# A nanobody against an Azotobacter 5'-deoxynucleotidase

The target, 5'-deoxynucleotidase from Azotobacter: MITFVTDRRPGEPCIIQGHEQAPLVIKTMEGDELLRLAPTQPWTHERLVSLPLQELLGEALEGGADAYLGEQWVGSTEV

The starting nanobody, numbered sequentially along its chain: DVQLVESGGGLVQPGGSLRLSCAASESLSDIPNLAWYRQGPGEQRELVAVIITGFIPYYADSVKGRFTISRDNAKNMVYLLMSNLRPEDTAVYYCNRLGGEPWGQGTQVTVSS

Structure prediction before any mutation:
Amino acid sequence: MITFVTDRRPGEPCIIQGHEQAPLVIKTMEGDELLRLAPTQPWTHERLVSLPLQELLGEALEGGADAYLGEQWVGSTEV
Amino acid sequence: DVQLVESGGGLVQPGGSLRLSCAASESLSDIPNLAWYRQGPGEQRELVAVIITGFIPYYADSVKGRFTISRDNAKNMVYLLMSNLRPEDTAVYYCNRLGGEPWGQGTQVTVSS
């Protein structure tokens, strides 16, 4: 399951800021691309955290994966 | 509960085309996340294409440029247009909503010279 680091503290910039049009890219720890979702409208925090990535990717996530908005790391499967 | 039934598979020659269909039992307007998967002999099921409301369709690298996913909400249908088929595309193809169970029976696509 990918956990996003999109909310840190009240008053801090949302990690999406500046990346609202960037594709979400899921990569294995080896750097292989598992998924690339390019939005047709700007990202919101709610849209990002509600994506059913575990259901979509399933066993492909078992070796670990990182999530990016463009080049900005935004989450991972690590506990 | 939405049931999705796959059809349109068959035997085709390499380089051929097929359009797979996925009929929904309820309105697709309320289902934002749909995907096609496939499972070849002795292989794990793999993601082929995804259509998510608000996103450009996604395709696995092995099918990019050859397959097109689409949906027709008025007909409650999801399609997978497959072109330039190769023997390695041979598999049972499944349509599913993300998080949905159980899986349907799938539709067999066989690409053989």

All structures and outcomes here are computed rather than measured, with each change judged by how a structure prediction model rates the interface.

## The CDR2 loop

The first round changes the nanobody's Gly54 to Leu and Ile56 to Ala, both in CDR2, and predicted affinity decreases. In the starting design, Gly54 hydrogen bonds through its backbone to the target's Thr40, while Ile56 rests against the target's Ala38 and pairs with its backbone. The variant has no reliable modelled position on the target. Added bulk at 54 or lost packing at 56 could be responsible, and the starting sequence remains the working design.

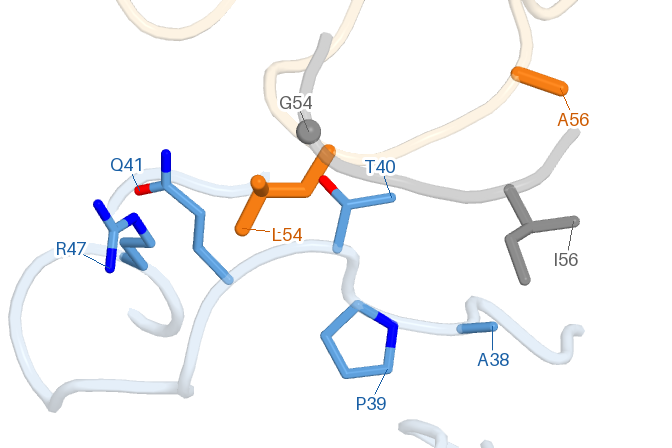
Gly54 to Leu and Ile56 to Ala near the target's Ala38, Thr40 and Arg47, with old side chains gray, new ones orange and target residues blue. These views use one predicted model apiece and draw its polar contacts as dashes; a bond that most other predictions lack is treated as absent in the text.

Next comes Gly54 to Leu alone. Computed binding goes down sharply, and again the model cannot settle on how the proteins meet. This change is therefore harmful without Ala56. Glycine has no side chain and can adopt backbone angles that other residues resist, and either property may help the loop reach the target's Thr40.

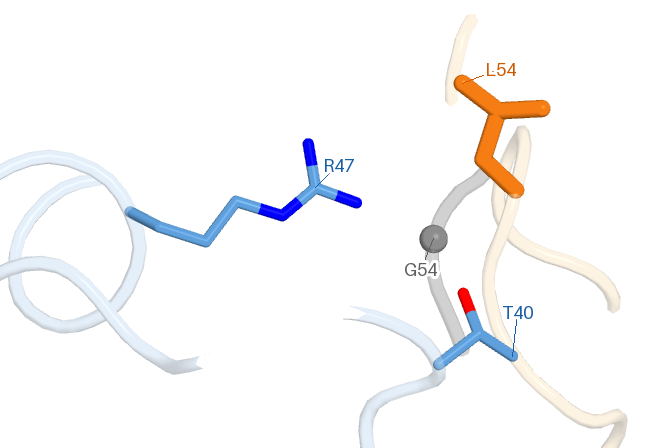
Gly54 to Leu, overlaid on the earlier pose, beside the target's Thr40 and Arg47.

Changing Gly54 to Val is predicted to diminish binding greatly. Valine is shorter than leucine, but it branches right next to the backbone and restricts its shape. No dependable complex emerges, which suggests that a smaller hydrophobic side chain still disturbs the close approach to the target's Thr40.

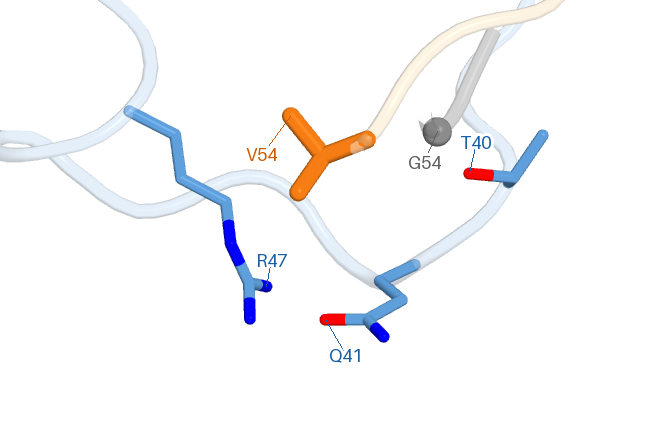
Gly54 to Val with the target's Thr40, Gln41 and Arg47.

The following round pairs Gly54 to Lys with Tyr58 to Phe, also in CDR2. It scores far below the working design. Tyr58 ordinarily lies against the target's Leu35 and Arg36 and hydrogen bonds to the backbone of its Leu34. Phenylalanine lacks the hydroxyl for that bond, and lysine puts a long, charged side chain where there was none. With the docking uncertain, the blame cannot be divided.

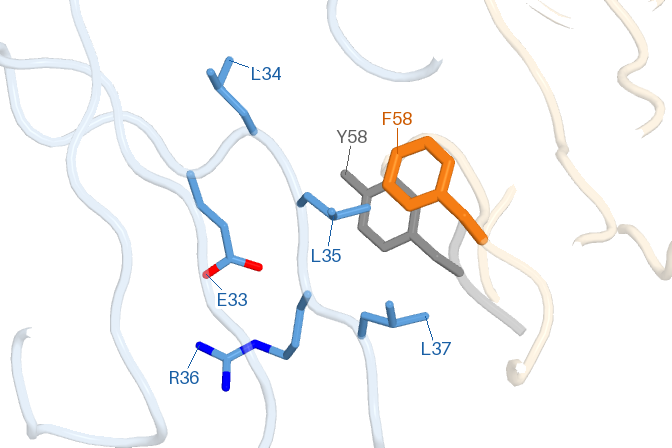
Tyr58 to Phe along the target's Leu34, Leu35 and Arg36.

Made by itself, Tyr58 to Phe is disfavored by the calculation. The ring survives, yet the model no longer places the nanobody with confidence. Since only the hydroxyl is missing, its hydrogen bond to the target's Leu34 backbone probably helps anchor this design.

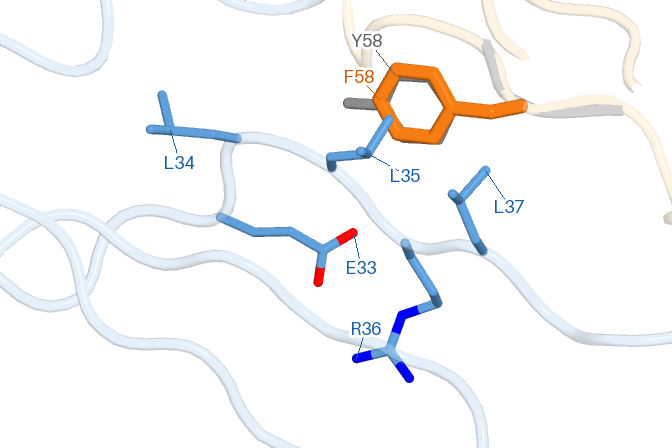
Tyr58 to Phe, overlaid on the earlier pose, next to the target's Leu34, Leu35 and Arg36.

## Around the target's Pro52 and Leu56, and the loop at Thr40

With Ala35 to Trp in CDR1 and Val50 to Trp in CDR2, predicted affinity decreases steeply. Both original residues face the target's Leu56: Val50 sits against it, and Ala35 just grazes it. Two large indole rings may be more than this space can hold, although the variant gives no trustworthy structure and neither change is tested separately.

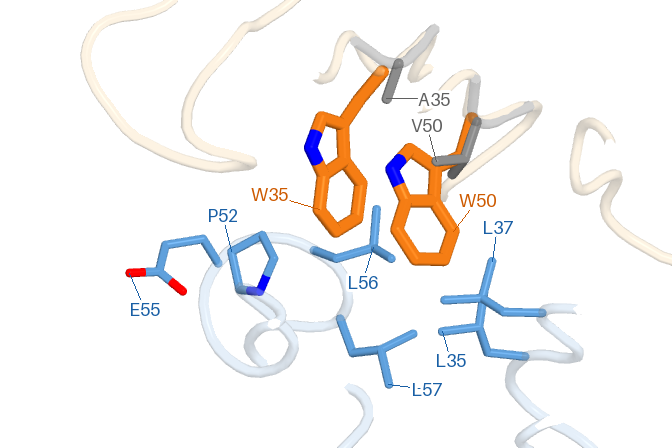
Ala35 to Trp and Val50 to Trp, overlaid on the earlier pose, around the target's Pro52, Glu55 and Leu56.

Back in CDR2, Gly54 to Glu scores below the working design. The drop is milder than with leucine or valine alone, perhaps because the target's nearby Arg47 makes a negative charge less costly. No clear binding arrangement is available to check that idea. Glycine, with its backbone bonds to the target's Thr40, stays.

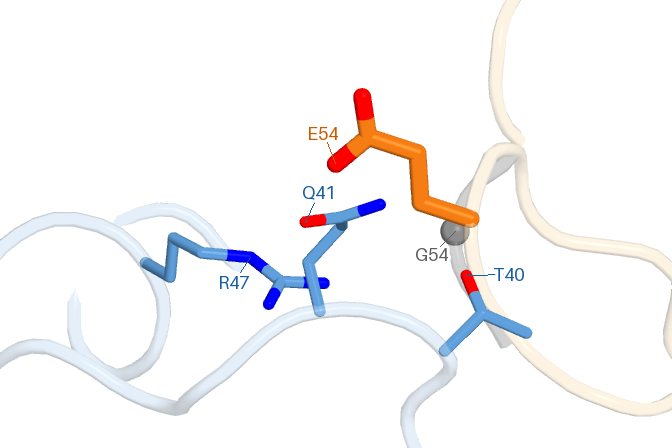
Gly54 to Glu near the target's Thr40, Gln41 and Arg47.

In CDR3, the nanobody's Leu98 changes to Ile, and computed binding goes down. Leucine nestles against the target's Pro52 and Leu56, whereas the isoleucine variant is not convincingly docked. The two residues have the same size and similar hydrophobicity, so shape is the likely issue: isoleucine branches one carbon closer to the backbone.

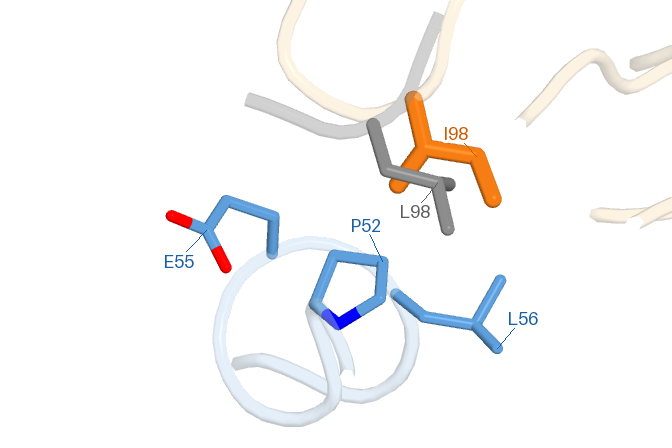
Leu98 to Ile facing the target's Pro52, Glu55 and Leu56.

Phe55 to Trp, in CDR2, is strongly disfavored by the calculation. The phenylalanine occupies a largely hydrophobic pocket formed by the target's Leu37, Ala38, Pro39, Trp43, Arg47 and Leu51. With tryptophan, the model finds no firm placement for the nanobody. A site so closely surrounded plausibly has no room for a second ring.

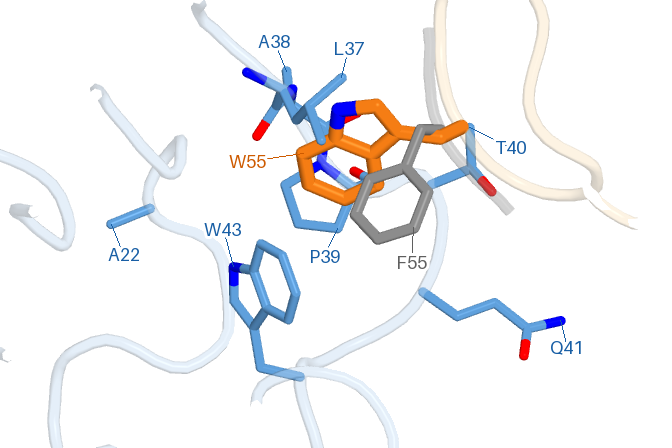
Phe55 to Trp, overlaid on the earlier pose, among the target's Leu37, Ala38, Pro39 and Trp43.

When Leu98 changes to Tyr, predicted affinity stays about the same. The tyrosine keeps the contact with the target's Pro52 and leans on its Glu55 in place of its Leu56, apparently an even trade. Like leucine, tyrosine is unbranched at its first side-chain carbon, which may be why it is tolerated better than isoleucine. The working design keeps Leu98.

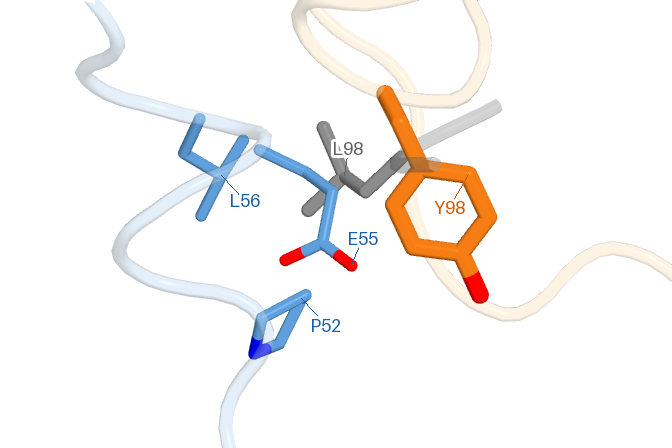
Leu98 to Tyr beside the target's Pro52, Glu55 and Leu56.

Asn33 to Thr, in CDR1, is predicted to boost binding. Asparagine presses against the target's Pro52, while threonine only brushes it, so the contacts do not explain the gain. A compact, less polar side chain may simply sit more comfortably beside a proline ring. Thr33 joins the working design.

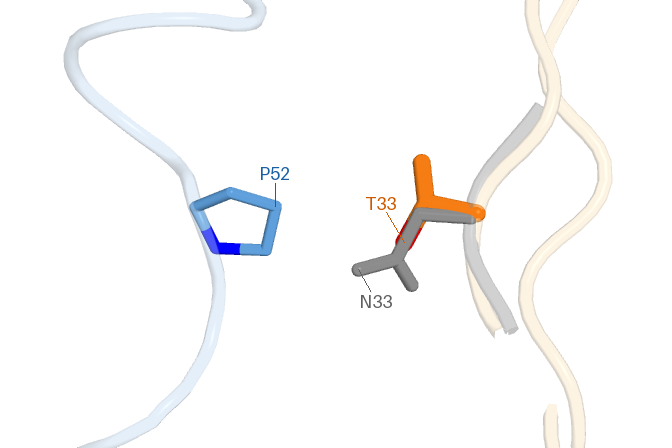
Asn33 to Thr next to the target's Pro52.

The next round changes Glu101 to Gln in CDR3, and computed binding goes up. The glutamate makes no consistent contact with the target, and the glutamine has only a glancing one with the target's Glu55. Charge is a more likely explanation than packing: glutamine keeps nearly the same shape while removing a negative charge that could repel this acidic part of the target. Gln101 is carried forward alongside Thr33.

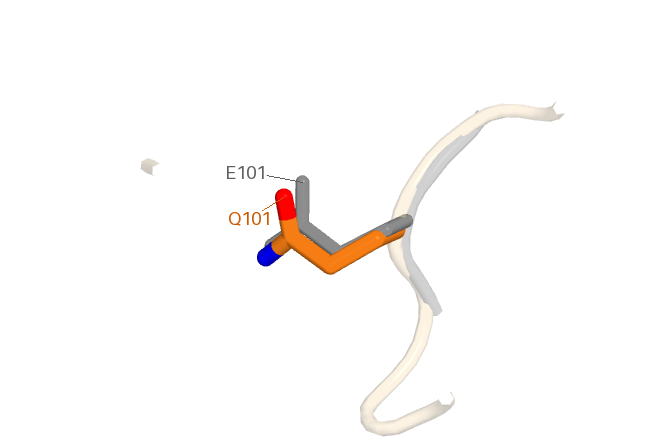
Glu101 to Gln, with no target residue close enough to be drawn.

## CDR2 along the target's strand and pocket

On this updated background, Gly54 to Leu scores far below the working design. The glycine backbone here hydrogen bonds to the target's Arg47 as well as its Thr40, and leucine once more leaves the complex poorly defined. The gains in CDR1 and CDR3 do not seem to relax the loop's need for glycine.

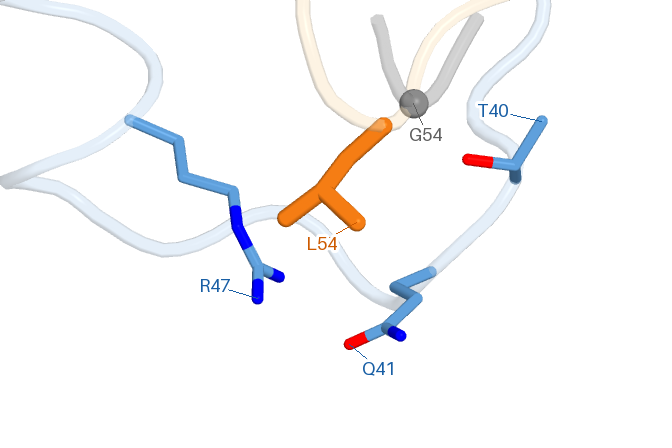
Gly54 to Leu close to the target's Thr40, Gln41 and Arg47.

Phe55 to Val and Ile56 to Leu are then made together, and predicted affinity increases. Valine fills less of the pocket than phenylalanine, touching the target's Leu37 and Trp43, but its backbone gains a hydrogen bond to the target's Thr40. The nanobody's new Leu56 retains the packing and backbone pairing with the target's Ala38 and also reaches its Thr40.

The surrounding contacts shift too. The nanobody's Thr53 backbone now bonds to the target's Arg47, its Thr33 settles against the target's Pro52, and its Ile52 moves from the target's Leu37 to Leu51. Framework residues Tyr37 and Gln44 lose hydrogen bonds to the target's Leu56 backbone and Glu59, respectively. The loop appears to seat itself differently, though this round cannot credit either change alone. Both enter the working design.

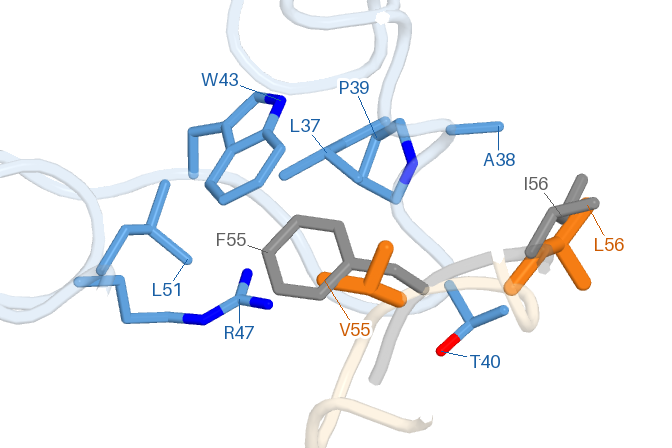
Phe55 to Val and Ile56 to Leu with the target's Leu37, Ala38, Thr40 and Trp43.

Changing the nanobody's Leu56 to Trp leaves computed binding essentially level. Tryptophan makes the same backbone hydrogen bond to the target's Ala38 and lies against the same Ala38 and Thr40. The position seems open enough to accept a large ring without gaining anything from it, and leucine is retained.

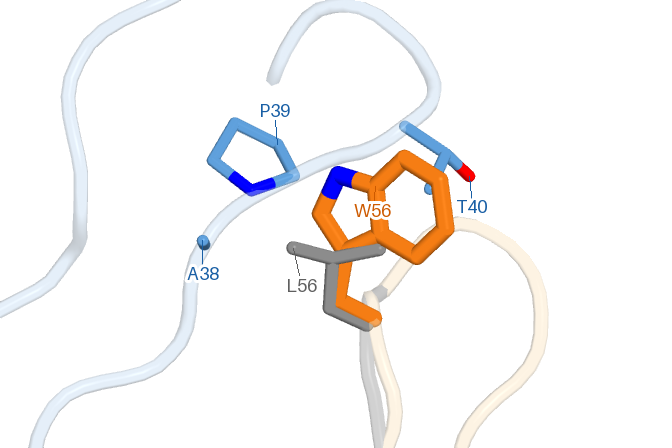
The nanobody's Leu56 to Trp beside the target's Ala38, Pro39 and Thr40.

Another round combines the nanobody's Ile52 to Lys and Leu56 to Ile, a pair predicted to diminish binding severely. Ile52 had rested on the target's Leu51 and the nanobody's Leu56 on the target's Ala38 and Thr40, but the variant's placement is unresolved. Lysine is the stronger suspect, since it brings a charge to a hydrophobic contact and earlier designs docked with isoleucine at 56. Neither change is isolated, however, and neither is kept.

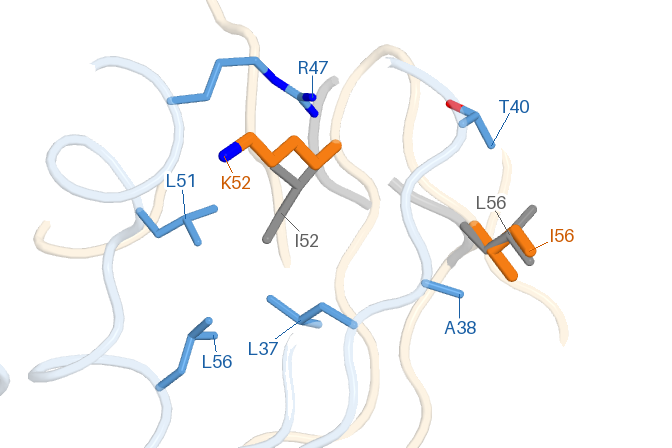
The nanobody's Ile52 to Lys and Leu56 to Ile, overlaid on the earlier pose, near the target's Leu37, Ala38, Thr40 and Leu51.

With the nanobody's Leu56 changed to Pro, computed binding goes down heavily. Isoleucine, leucine and tryptophan at this position all pair with the backbone of the target's Ala38, while proline yields no credible complex. Proline has no backbone NH to donate and constrains the chain, so it probably breaks that pairing.

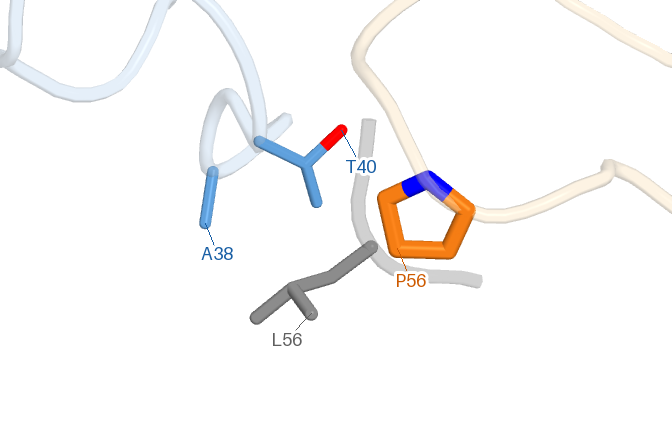
The nanobody's Leu56 to Pro near the target's Ala38 and Thr40.

Tyr58 to Lys produces a large decrease in predicted affinity. In the working design, the tyrosine now lies across the target's Leu35 and Leu37. Lysine still touches Leu37 and adds a hydrogen bond to the backbone of the target's Arg36, but it gives up Leu35. The nanobody's Leu47 and Val50 also part from the target's Leu56, and its Ile52 from the target's Leu51. The new bond looks like poor compensation for so much hydrophobic packing, and Tyr58 stays.

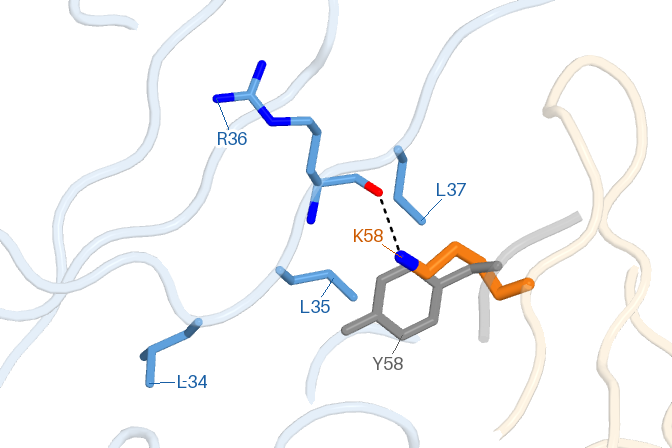
Tyr58 to Lys along the target's Leu35, Arg36 and Leu37.

Val55 to Phe, with the nanobody's Leu56 left in place, scores below the working design. Phenylalanine regains its broad pocket contacts, and the nanobody's Tyr37 and Ile52 return to the target's Leu56 and Leu37, respectively. However, the backbone bonds from position 55 to the target's Thr40 and from Gly54 to its Gln41 disappear. The nanobody's Thr33 also loosens from the target's Pro52, and its Tyr58 from the target's Leu37. This round isolates a predicted benefit of valine, perhaps because the smaller residue lets the loop's backbone draw closer. Val55 remains.

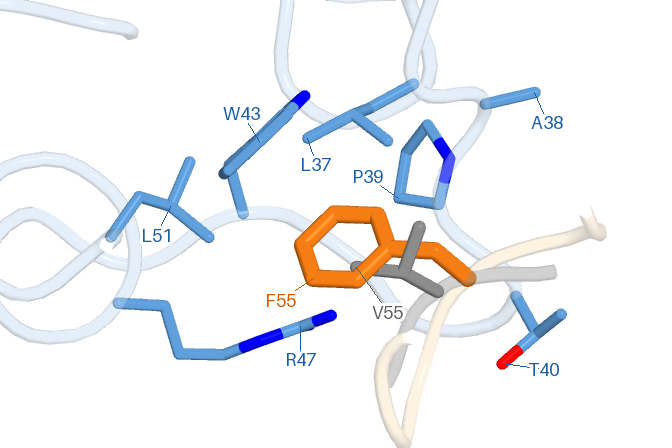
Val55 to Phe among the target's Leu37, Pro39, Trp43, Arg47 and Leu51.

## The whole interface

The best design overall carries Asn33 to Thr, Phe55 to Val, Ile56 to Leu and Glu101 to Gln. It scores far above the starting nanobody, and its interface is predicted with confidence.

Its sequence: DVQLVESGGGLVQPGGSLRLSCAASESLSDIPTLAWYRQGPGEQRELVAVIITGVLPYYADSVKGRFTISRDNAKNMVYLLMSNLRPEDTAVYYCNRLGGQPWGQGTQVTVSS

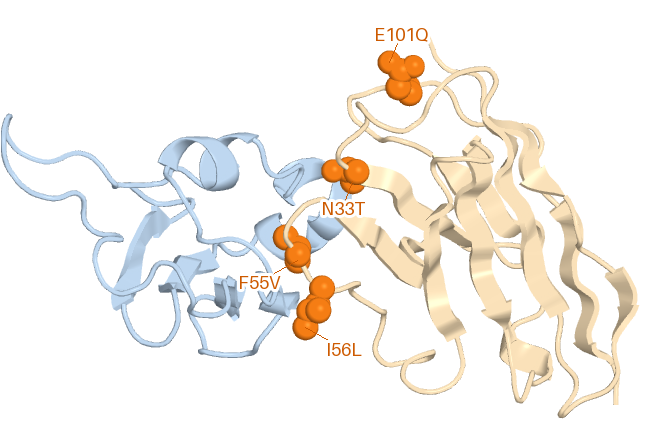
The final complex, with the target pale blue, the nanobody pale orange and the side chains that differ from the start as orange spheres.

The predictions favor a CDR2 whose backbone, from position 53 to 56, hydrogen bonds to the target's Ala38, Thr40, Gln41 and Arg47. Glycine at 54 is preferred to every replacement tried. At 55, a small hydrophobic valine does better than phenylalanine despite touching less of the pocket, and tryptophan does much worse. Position 56 accepts leucine or tryptophan, but proline is best avoided.

Hydrophobic contacts support that loop. Tyrosine is favored over phenylalanine or lysine at 58, where it covers the target's Leu35 and Leu37. The nanobody's Ile52 meets the target's Leu51, and its Leu47 and Val50 meet the target's Leu56. Lysine at 52 and tryptophans at 35 and 50 are disfavored, though only tested in pairs of changes.

Facing the target's Pro52 and Glu55, the calculation prefers threonine to asparagine at 33, leucine or tyrosine to isoleucine at 98, and neutral glutamine to glutamate at 101. The nanobody's Tyr37, Gly99 and Gly100 add hydrogen bonds to that Glu55. Overall, the predictions favor modest side chains that leave room for backbone pairing, with no added charge on the hydrophobic contacts.